# An antibody Fv against a helix-hairpin-helix protein

The target is a helix-hairpin-helix domain-containing protein from Odoribacteraceae.

Target sequence: MLVKINKPLKGYGYFGGETAELPDDVAAKFINSGAAIMIQKTEGGEDDNTLPEDLPMRDLLYENGYESVEQILDAKETLTDVKGIGNASACRIIEFCGNYEG

Starting Fv, numbered sequentially along each chain: VH: EVQLVESGPALVKPTQTLTLTCSFSGFSLSSSNFYVSWIRQPPGKALEWLALINSHSDDNYITYSSSLKTRLTISKDTSKSQVVLTMTNMDPVDTATYYCARLVTNSRRKYRYFDLWGRGTLVTVSS VL: QPVLTQPPSASGTPGQRVTISCSGSSSNIGISVVSWYQQVPGTAPKLLIYGDDRRPSGVPDRFSGSKSATSASLAISGLQSEDEADYYCAAWDTGDDPTLVFGGGTKLTVL

Folding the sequences together gives this model.
């Protein structure tokens, strides 16, 4: 179950405001105590990927926790850490993001 | 480019309240993965983390150092691109360089690191 | 006394390999990722290692990080005089009150 963390969770290593995928029974405990909020998916199977459609390696970036152009640019020094993103791909991604106007 | 600049008094008397401002640019209102944090360093001593707050305008996610939480208040004004730290009842042992820093997180990758630091501001607590 | 324990000092000569340890517990290094910071005297800290063993762009590959169980290590190969600095590890501690913690710091001297 995908949840947003309201406050740091003892034993789980998350800050408040982070998104976490937790086992359903664990997530239910934290939701019931107010420590987390369930994140609802977009209805009808709509794509909830917020990245630009033309972004190189868009789906891979989204699966690895990148949800905006600005987040990618702020993490440009660490993009090649994603399995499947090499130096050449990182350069294309950074160039796309640097020219993106929204 | 993202920049962080600390501002506040260089000298504070014991028992007074310290107010520090971190001014920053380049933060996105749509990003929930960034936090602004305060860290201090007494002269010749180790770094000590104080507090963090998320940068997003729609919510507040705050964590304080457990040892100092009764003395600390952190807040933000995203329209001014500012984060403010208030520390009450200052004592000479609180003399330190105070840094603000950007904490980058990615919960799916489980990364957490301070990628951008201000130059720091020295606060001396003396009568 | 620091939650993360580092040796207070380390030294080496140019070209040597030096390691700096960071000892923690199952509530921090054992469950959370470690980052390392270099602080040249008179300057702000600078990110050196993130995600236990990853280098950001611009950090030389002679710097490497590793983690085993509840301990982390920073290794510097081909030691250079410019590596003389203080080094700090950091991790999220999930004990009674979760907090971000730094190690006590290690002063590295290049002889």
């Amino acid at each position: 179950m995908l949840v947003k963390i309201n406050k740091p969770l003892k034993g789980y290593g998350y800050f408040g405001g982070e998104t976490a995928e937790l086992p359903d029974d664990v997530a239910a405990k934290f939701i019931n105590s107010g420590a987390a909020i369930m994140i609802q998916k977009t209805e009808g199977g709509e794509d909830d990927n917020t990245l630009p459609e033309d972004l190189p390696m868009r789906d891979l970036l989204y699966e690895n926790g990148y949800e905006s152009v600005e987040q990618i640019l702020d993490a440009k020094e660490t993009l090649t850490d994603v399995k499947g993103i090499g130096n050449a791909s990182a350069c294309r991604i950074i160039e796309f993001c640097g020219n993106y106007e929204g | 480019e993202v920049q962080l600049v600390e501002s506040g008094p260089a000298l504070v008397k014991p028992t007074q309240t310290l107010t520090l401002t971190c001014s920053f640019s380049g933060f996105s209102l749509s990003s929930s993965n960034f936090y602004v944090s305060w860290i201090r360093q007494p002269p010749g001593k180790a770094l000590e983390w104080l507090a963090l707050i998320n940068s997003h305008s729609d919510d507040n996610y705050i964590t304080y150092s457990s040892s100092l939480k009764t003395r600390l208040t952190i807040s933000k004004d995203t329209s001014k691109s500012q984060v403010v730290l208030t520390m009450t009842n200052m004592d000479p042992v609180d003399t330190a360089t105070y840094y603000c820093a950007r904490l980058v997180t990615n919960s799916r990758r489980k990364y957490r690191y301070f990628d951008l630091w201000g130059r720091g501001t020295l606060v001396t607590v003396s009568s | 006394q620091p939650v993360l324990t580092q040796p207070p000092s380390a030294s080496g000569t140019p070209g040597q390999r030096v390691t700096i340890s960071c000892s923690g517990s199952s509530s921090n290094i054992g469950i959370s990722v470690v980052s390392w910071y270099q602080q040249v005297p008179g300057t702000a800290p600078k990110l050196l290692i993130y995600g236990d063993d990853r280098r950001p762009s611009g950090v030389p590959d002679r710097f490497s990080g590793s983690k085993s169980a509840t301990s982390a290590s920073l290794a510097i190969s081909g030691l250079q005089s410019e590596d003389e600095a203080d080094y700090y590890c950091a991790a999220w501690d999930t004990g009674d009150d979760p907090t971000l913690v730094f190690g006590g710091g290690t002063k590295l001297t290049v002889l």

Every structure and every effect on binding described here is a computational prediction, not a measurement.

## The VH loops

The first step is VH Y61I. If it were made, predicted binding would be severely compromised, so the starting design remains the parent sequence. VH Tyr61, in CDR-H2, lies against the target's Lys4, Asn6, Gly16 and Gly17, whereas the variant cannot be placed reliably. Glycines leave the backbone exposed, and a flat ring probably covers it better than a branched isoleucine can.

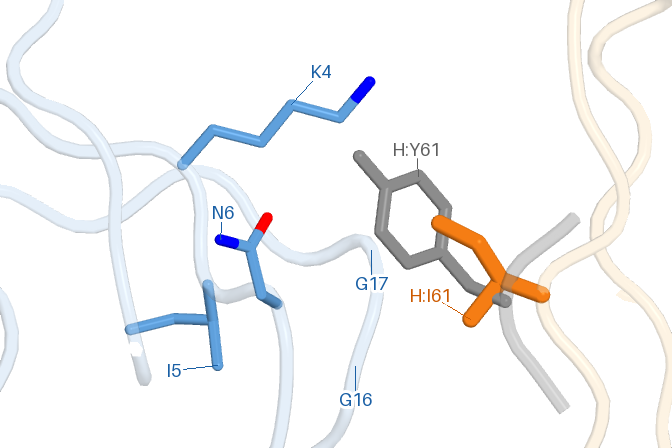
VH Y61I near the target's Lys4, Asn6, Gly16 and Gly17, with the old side chain gray, the new one orange and target residues blue. Only one of the repeated predictions is pictured each time, with dashes for its possible hydrogen bonds; a bond that most other predictions lack is treated as absent in the text.

Our calculations indicate that VH Y111G disfavors complex formation, and it is dropped. VH Tyr111, in CDR-H3, only grazes the target's Asp81, which hardly explains why the variant has no dependable pose. Glycine may make the loop too flexible.

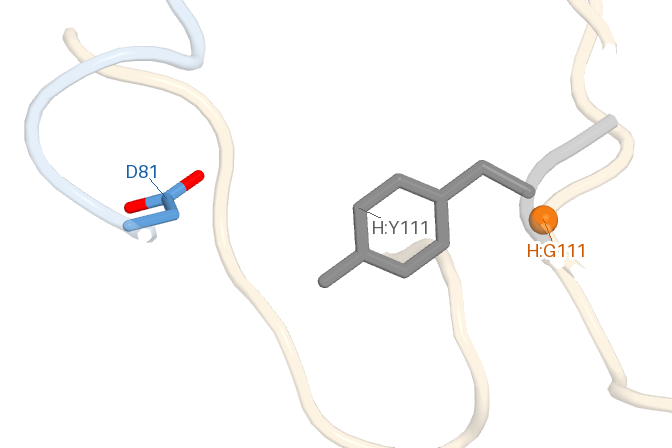
VH Y111G beside the target's Asp81.

If VH Y35F is applied, binding is expected to go down, so the tyrosine stays. VH Tyr35, in CDR-H1, rests on the target's Phe15 and hydrogen-bonds to the backbone of Gly16. The variant's placement is uncertain, but phenylalanine lacks only the hydroxyl, suggesting that this hydrogen bond matters.

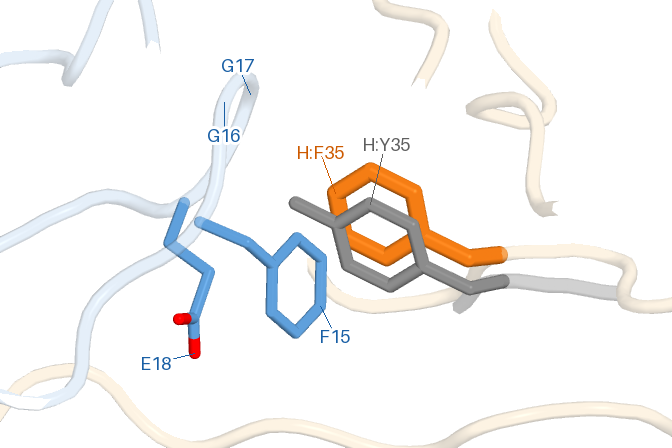
VH Y35F with the target's Phe15 through Glu18.

If VH L52G were made, modelled binding would be weakened, and it is set aside. VH Leu52, in CDR-H2, offers another nonpolar surface to the target's Phe15. Glycine yields no convincing complex, perhaps because it leaves a cavity beside that ring.

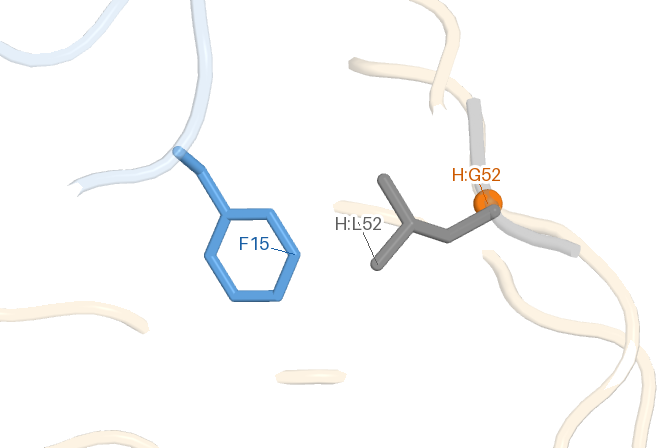
VH L52G next to the target's Phe15.

The calculations indicate that VH R112S strongly disfavors complex formation, so the parent sequence stands. VH Arg112, in CDR-H3, leans on the target's Phe15, hydrogen-bonds to the Gly13 backbone and forms a salt bridge with Glu18. Serine has neither the reach nor the charge for this work, a likely reason why no reliable pose emerges.

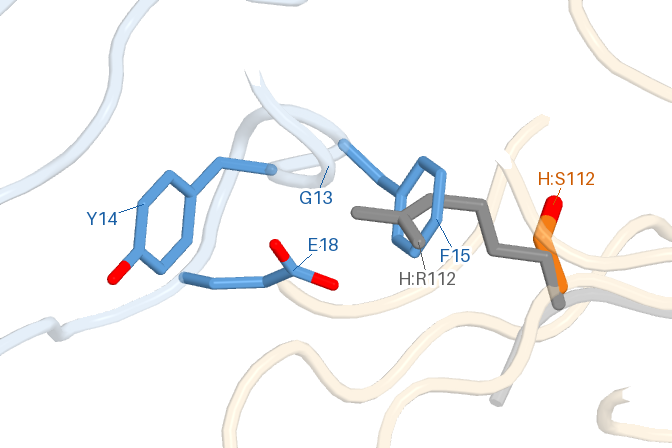
VH R112S with the target's Gly13, Tyr14, Phe15 and Glu18.

## CDR-L2 and CDR-H1

If VL S57N is applied, predicted binding stays flat, and the serine is retained. VL Ser57, in CDR-L2, touches the target's Glu77, and their backbones share a hydrogen bond. Asparagine keeps the contact without the bond, which therefore seems dispensable here.

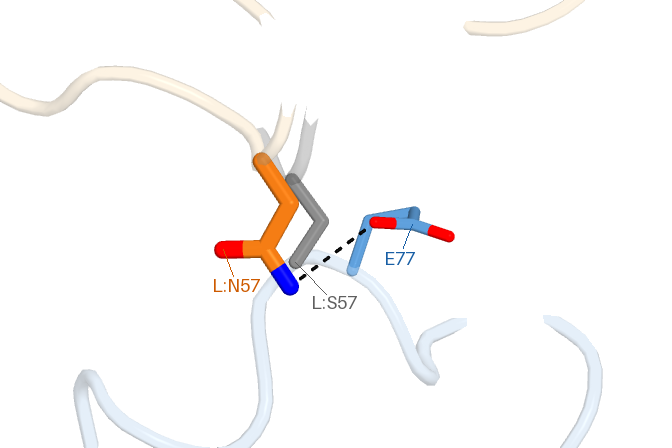
VL S57N beside the target's Glu77.

If the neighboring substitution VL P56L were made, predicted binding would be essentially untouched, so it is not adopted. Leucine presses against the target's Glu77, which proline only brushes. Meanwhile, VH Asn106 loses contact with the target's Gly65, and VH Arg109 loses its hydrogen bond to the target's Asn64. The gain and losses may cancel.

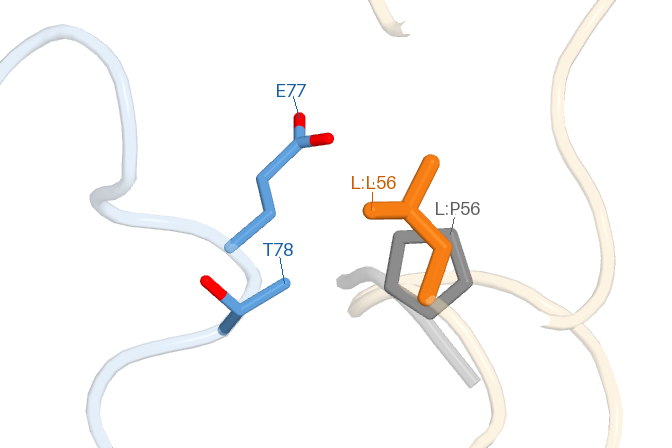
VL P56L near the target's Glu77 and Thr78.

Our calculations indicate that VH Y35S strongly disfavors complex formation, and it is discarded. No trustworthy pose is found. Serine has a hydroxyl, but lacks the ring that meets the target's Phe15 and carries that hydroxyl out to Gly16. Since phenylalanine costs less, both ring and hydroxyl appear to contribute.

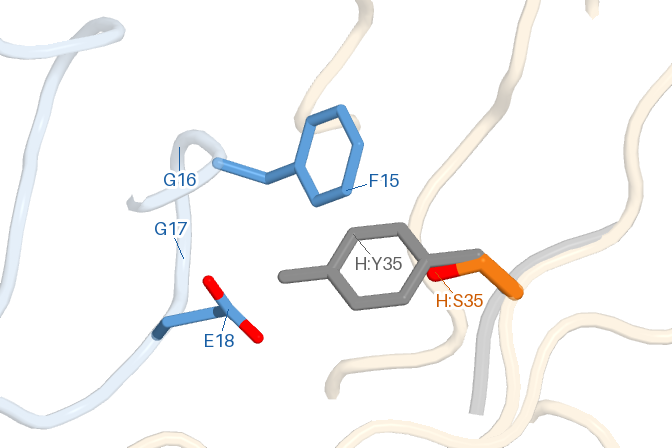
VH Y35S with the target's Phe15 through Glu18.

## The CDR3 loops and CDR-H1

If VH T105Y is applied, binding is expected to hold level, and the parent sequence is unchanged. VH Thr105, in CDR-H3, contacts the target's Phe15 and hydrogen-bonds to Glu18. Tyrosine merely rests against Glu18, but VH Ser107 takes over the hydrogen bond, possibly compensating. Elsewhere, VH Asn33 stops packing against the target's Gln71, and VH Asp59 loses its salt bridge to the target's Lys4.

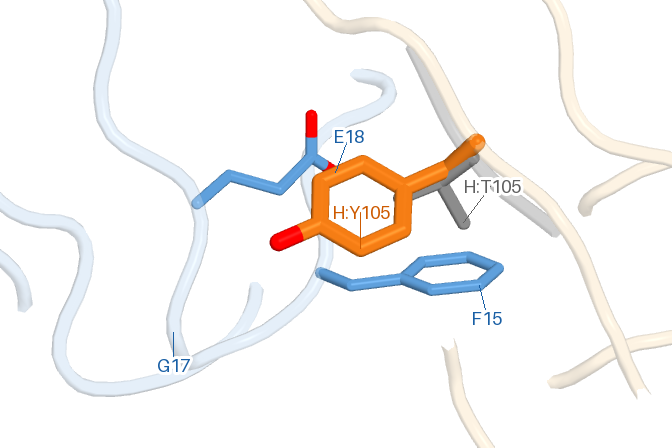
VH T105Y near the target's Phe15, Gly17 and Glu18.

If VL D96T were made, modelled binding would be about the same, so it is not kept. VL Asp96, in CDR-L3, forms a salt bridge with the target's Lys10, which threonine scarcely reaches. Charge pairs exposed to water often contribute little, and that may be the case here.

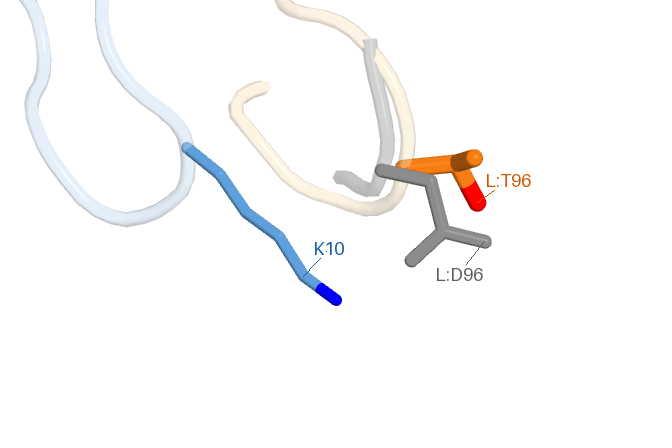
VL D96T beside the target's Lys10.

The calculations indicate that VL W92T favors complex formation, and this variant becomes the parent sequence. VL Trp92, in CDR-L3, spans the target's Pro8, Gly13, Tyr14 and Phe15, while threonine touches only Gly13. However, VH Tyr61 now trades the target's Asn6 for Pro8 and Phe15, and VH Ser32 hydrogen-bonds to the target's Asp74. The packing of VH Asn33 on the target's Gln71 and the salt bridge from VH Asp59 to the target's Lys4 are lost. Removing the bulky indole may let the target's loop settle more comfortably against VH.

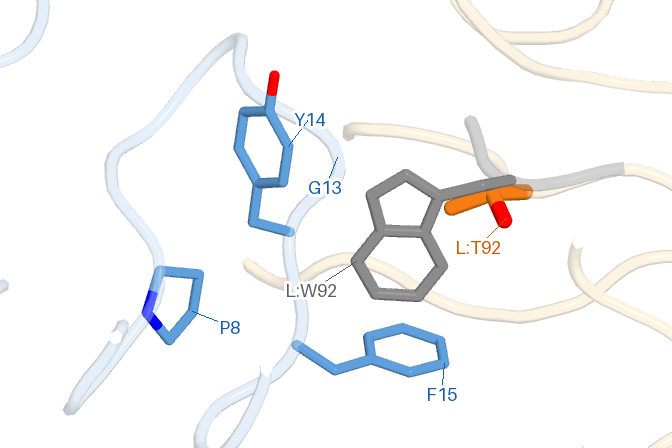
VL W92T with the target's Pro8, Gly13, Tyr14 and Phe15.

If VH S30P is applied to this new parent sequence, predicted binding stays flat, and it is not carried forward. Neither residue at this CDR-H1 position contacts the target consistently. VH Asn33 regains its packing on the target's Gln71, with no evident benefit.

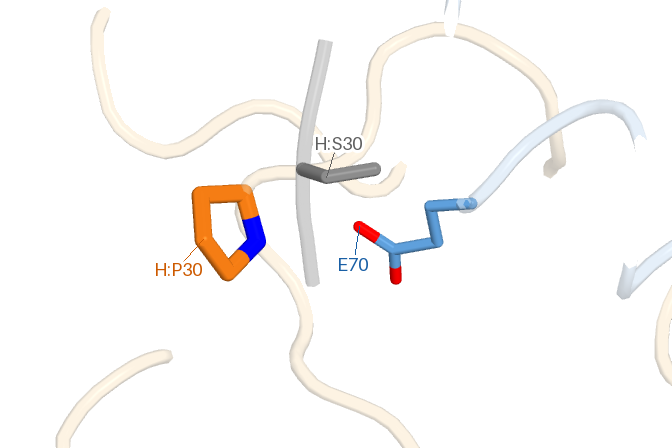
VH S30P and the target's Glu70.

If VH R112I were made, predicted binding would be compromised, so the arginine stays. Isoleucine still meets the target's Phe15 but cannot bond to Gly13 or Glu18. The Fv shifts: VH Tyr35 reaches the target's Glu18 and VH Thr63 its Phe15, while VH Ser32 and VH Arg102 let go of its Asp74. Compared with serine, a nonpolar side chain seems to supply part of what arginine offers, though not its polar anchoring.

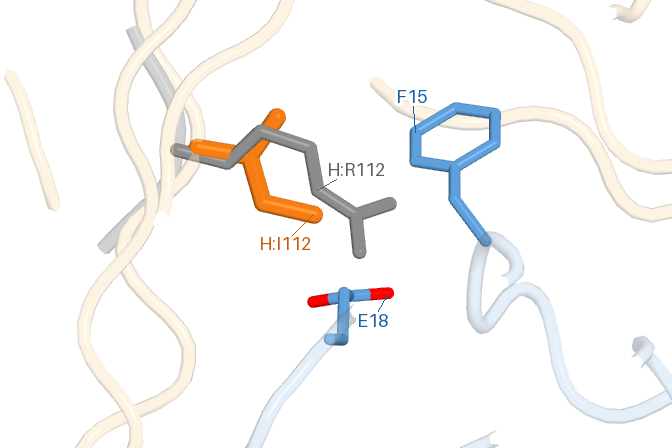
VH R112I near the target's Phe15 and Glu18, with the old binder laid onto the new pose.

## The target's Asp74 to Asp81 stretch

Our calculations indicate that VH D115Y favors complex formation, and it joins VL W92T in the parent sequence. VH Asp115, in CDR-H3, barely reaches the target's Asp74, whereas tyrosine lies across Asp74, Lys76 and Glu77. It probably helps by covering more surface, and perhaps by removing a negative charge from an acidic neighborhood. VH Thr105 gains packing on the target's Glu18, and VL Ser57 gains a hydrogen bond to the backbone of the target's Glu77. Hydrogen bonds from VH Ser32 to the target's Asp74 and from VL Tyr50 to its Thr78 backbone disappear.

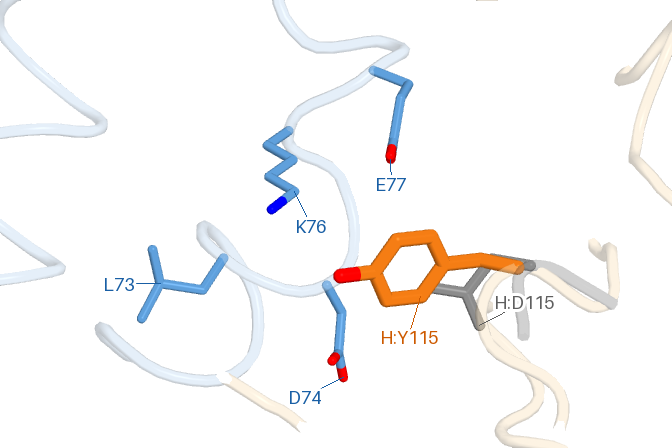
VH D115Y with the target's Leu73, Asp74, Lys76 and Glu77.

If VL R54H is applied, binding is expected to fall sharply, and the substitution is rejected. VL Arg54, in CDR-L2, forms a salt bridge with the target's Asp81, which the shorter, mostly neutral histidine hardly touches. VH Tyr111 switches its hydrogen bond from the target's Tyr66 to Asp81, while VL Tyr50 and VH Arg109 lose packing on those target residues, Asp81 and Tyr66 respectively. The charge pair appears to organize this patch.

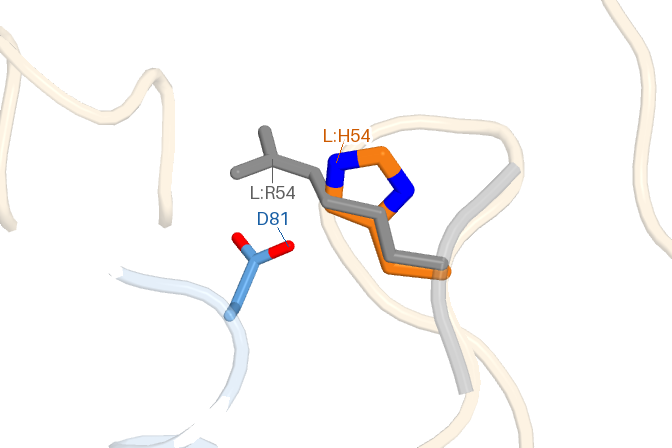
VL R54H beside the target's Asp81.

If VL Y50V were made, modelled binding would be impaired, so the parent sequence is retained. VL Tyr50, a framework residue, covers the target's Thr78 and Asp81 and hydrogen-bonds to the latter, while valine only skims Thr78. VH Tyr111 leaves the target's Tyr66 to take up these contacts, and VH Arg109 stops packing on the target's Asp81. The rearrangement apparently cannot replace the lost tyrosine.

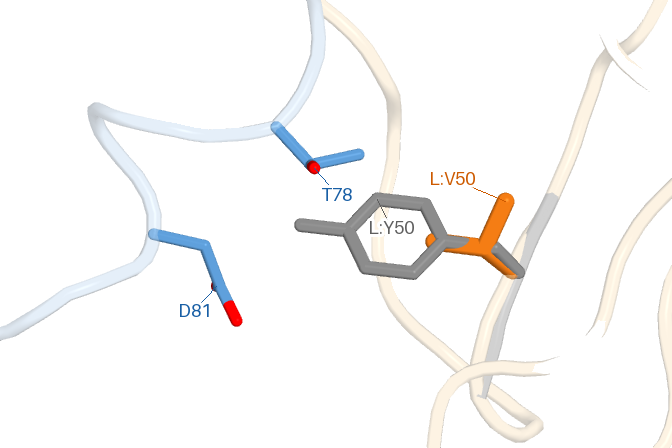
VL Y50V near the target's Thr78 and Asp81.

The calculations indicate that VH Y115T disfavors complex formation, and the tyrosine is kept. Threonine gives up the target's Lys76 and Glu77 and only grazes Asp74, much as aspartate does. Because threonine is also uncharged, tyrosine's advantage probably depends on its ring, beyond any relief of charge repulsion.

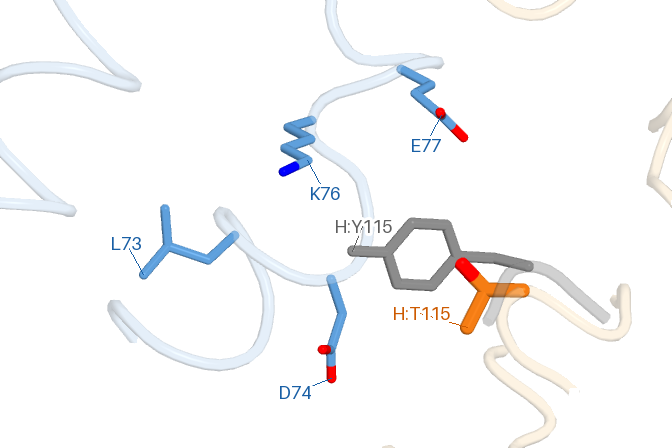
VH Y115T with the target's Leu73, Asp74, Lys76 and Glu77.

## What this target wants from a binder

The best design carries VL W92T and VH D115Y. It is predicted to bind far better than the starting Fv, although confidence in its modelled interface is only moderate.

Final sequence: VH: EVQLVESGPALVKPTQTLTLTCSFSGFSLSSSNFYVSWIRQPPGKALEWLALINSHSDDNYITYSSSLKTRLTISKDTSKSQVVLTMTNMDPVDTATYYCARLVTNSRRKYRYFYLWGRGTLVTVSS VL: QPVLTQPPSASGTPGQRVTISCSGSSSNIGISVVSWYQQVPGTAPKLLIYGDDRRPSGVPDRFSGSKSATSASLAISGLQSEDEADYYCAATDTGDDPTLVFGGGTKLTVL

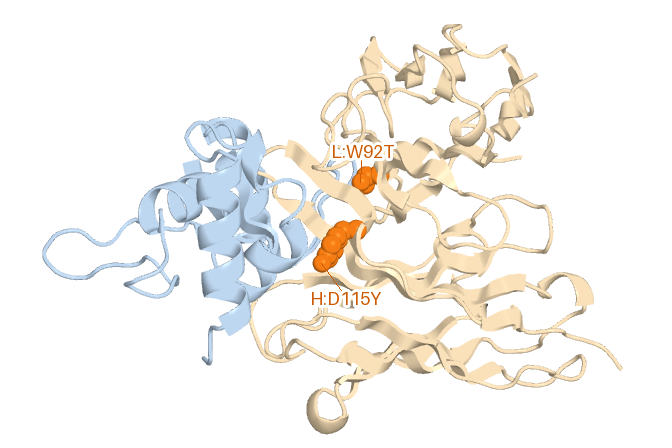
The whole final complex, with the target pale blue, the binder pale orange and side chains that differ from the start as orange spheres.

Around the target's Phe15, the predictions favor a cluster of substantial side chains: tyrosine at VH 35, with both ring and hydroxyl, leucine at VH 52, tyrosine at VH 61, and arginine at VH 112 to reach the target's Gly13 backbone and Glu18. Beside them, at VL 92, they prefer the compact threonine to tryptophan.

Along the target's acidic stretch from Asp74 to Asp81, they favor tyrosine at VH 115 and VL 50 and arginine at VL 54. VH Arg102 and VH Arg109 also form salt bridges here, though neither is tested by substitution.

VH 30, VH 105, VL 56, VL 57 and VL 96 tolerate the replacements tried, without predicted gain. The predictions argue against shrinking the VH side chains around the target's Phe15, removing the arginines that pair with its Glu18 and Asp81, or placing glycine at VH 111.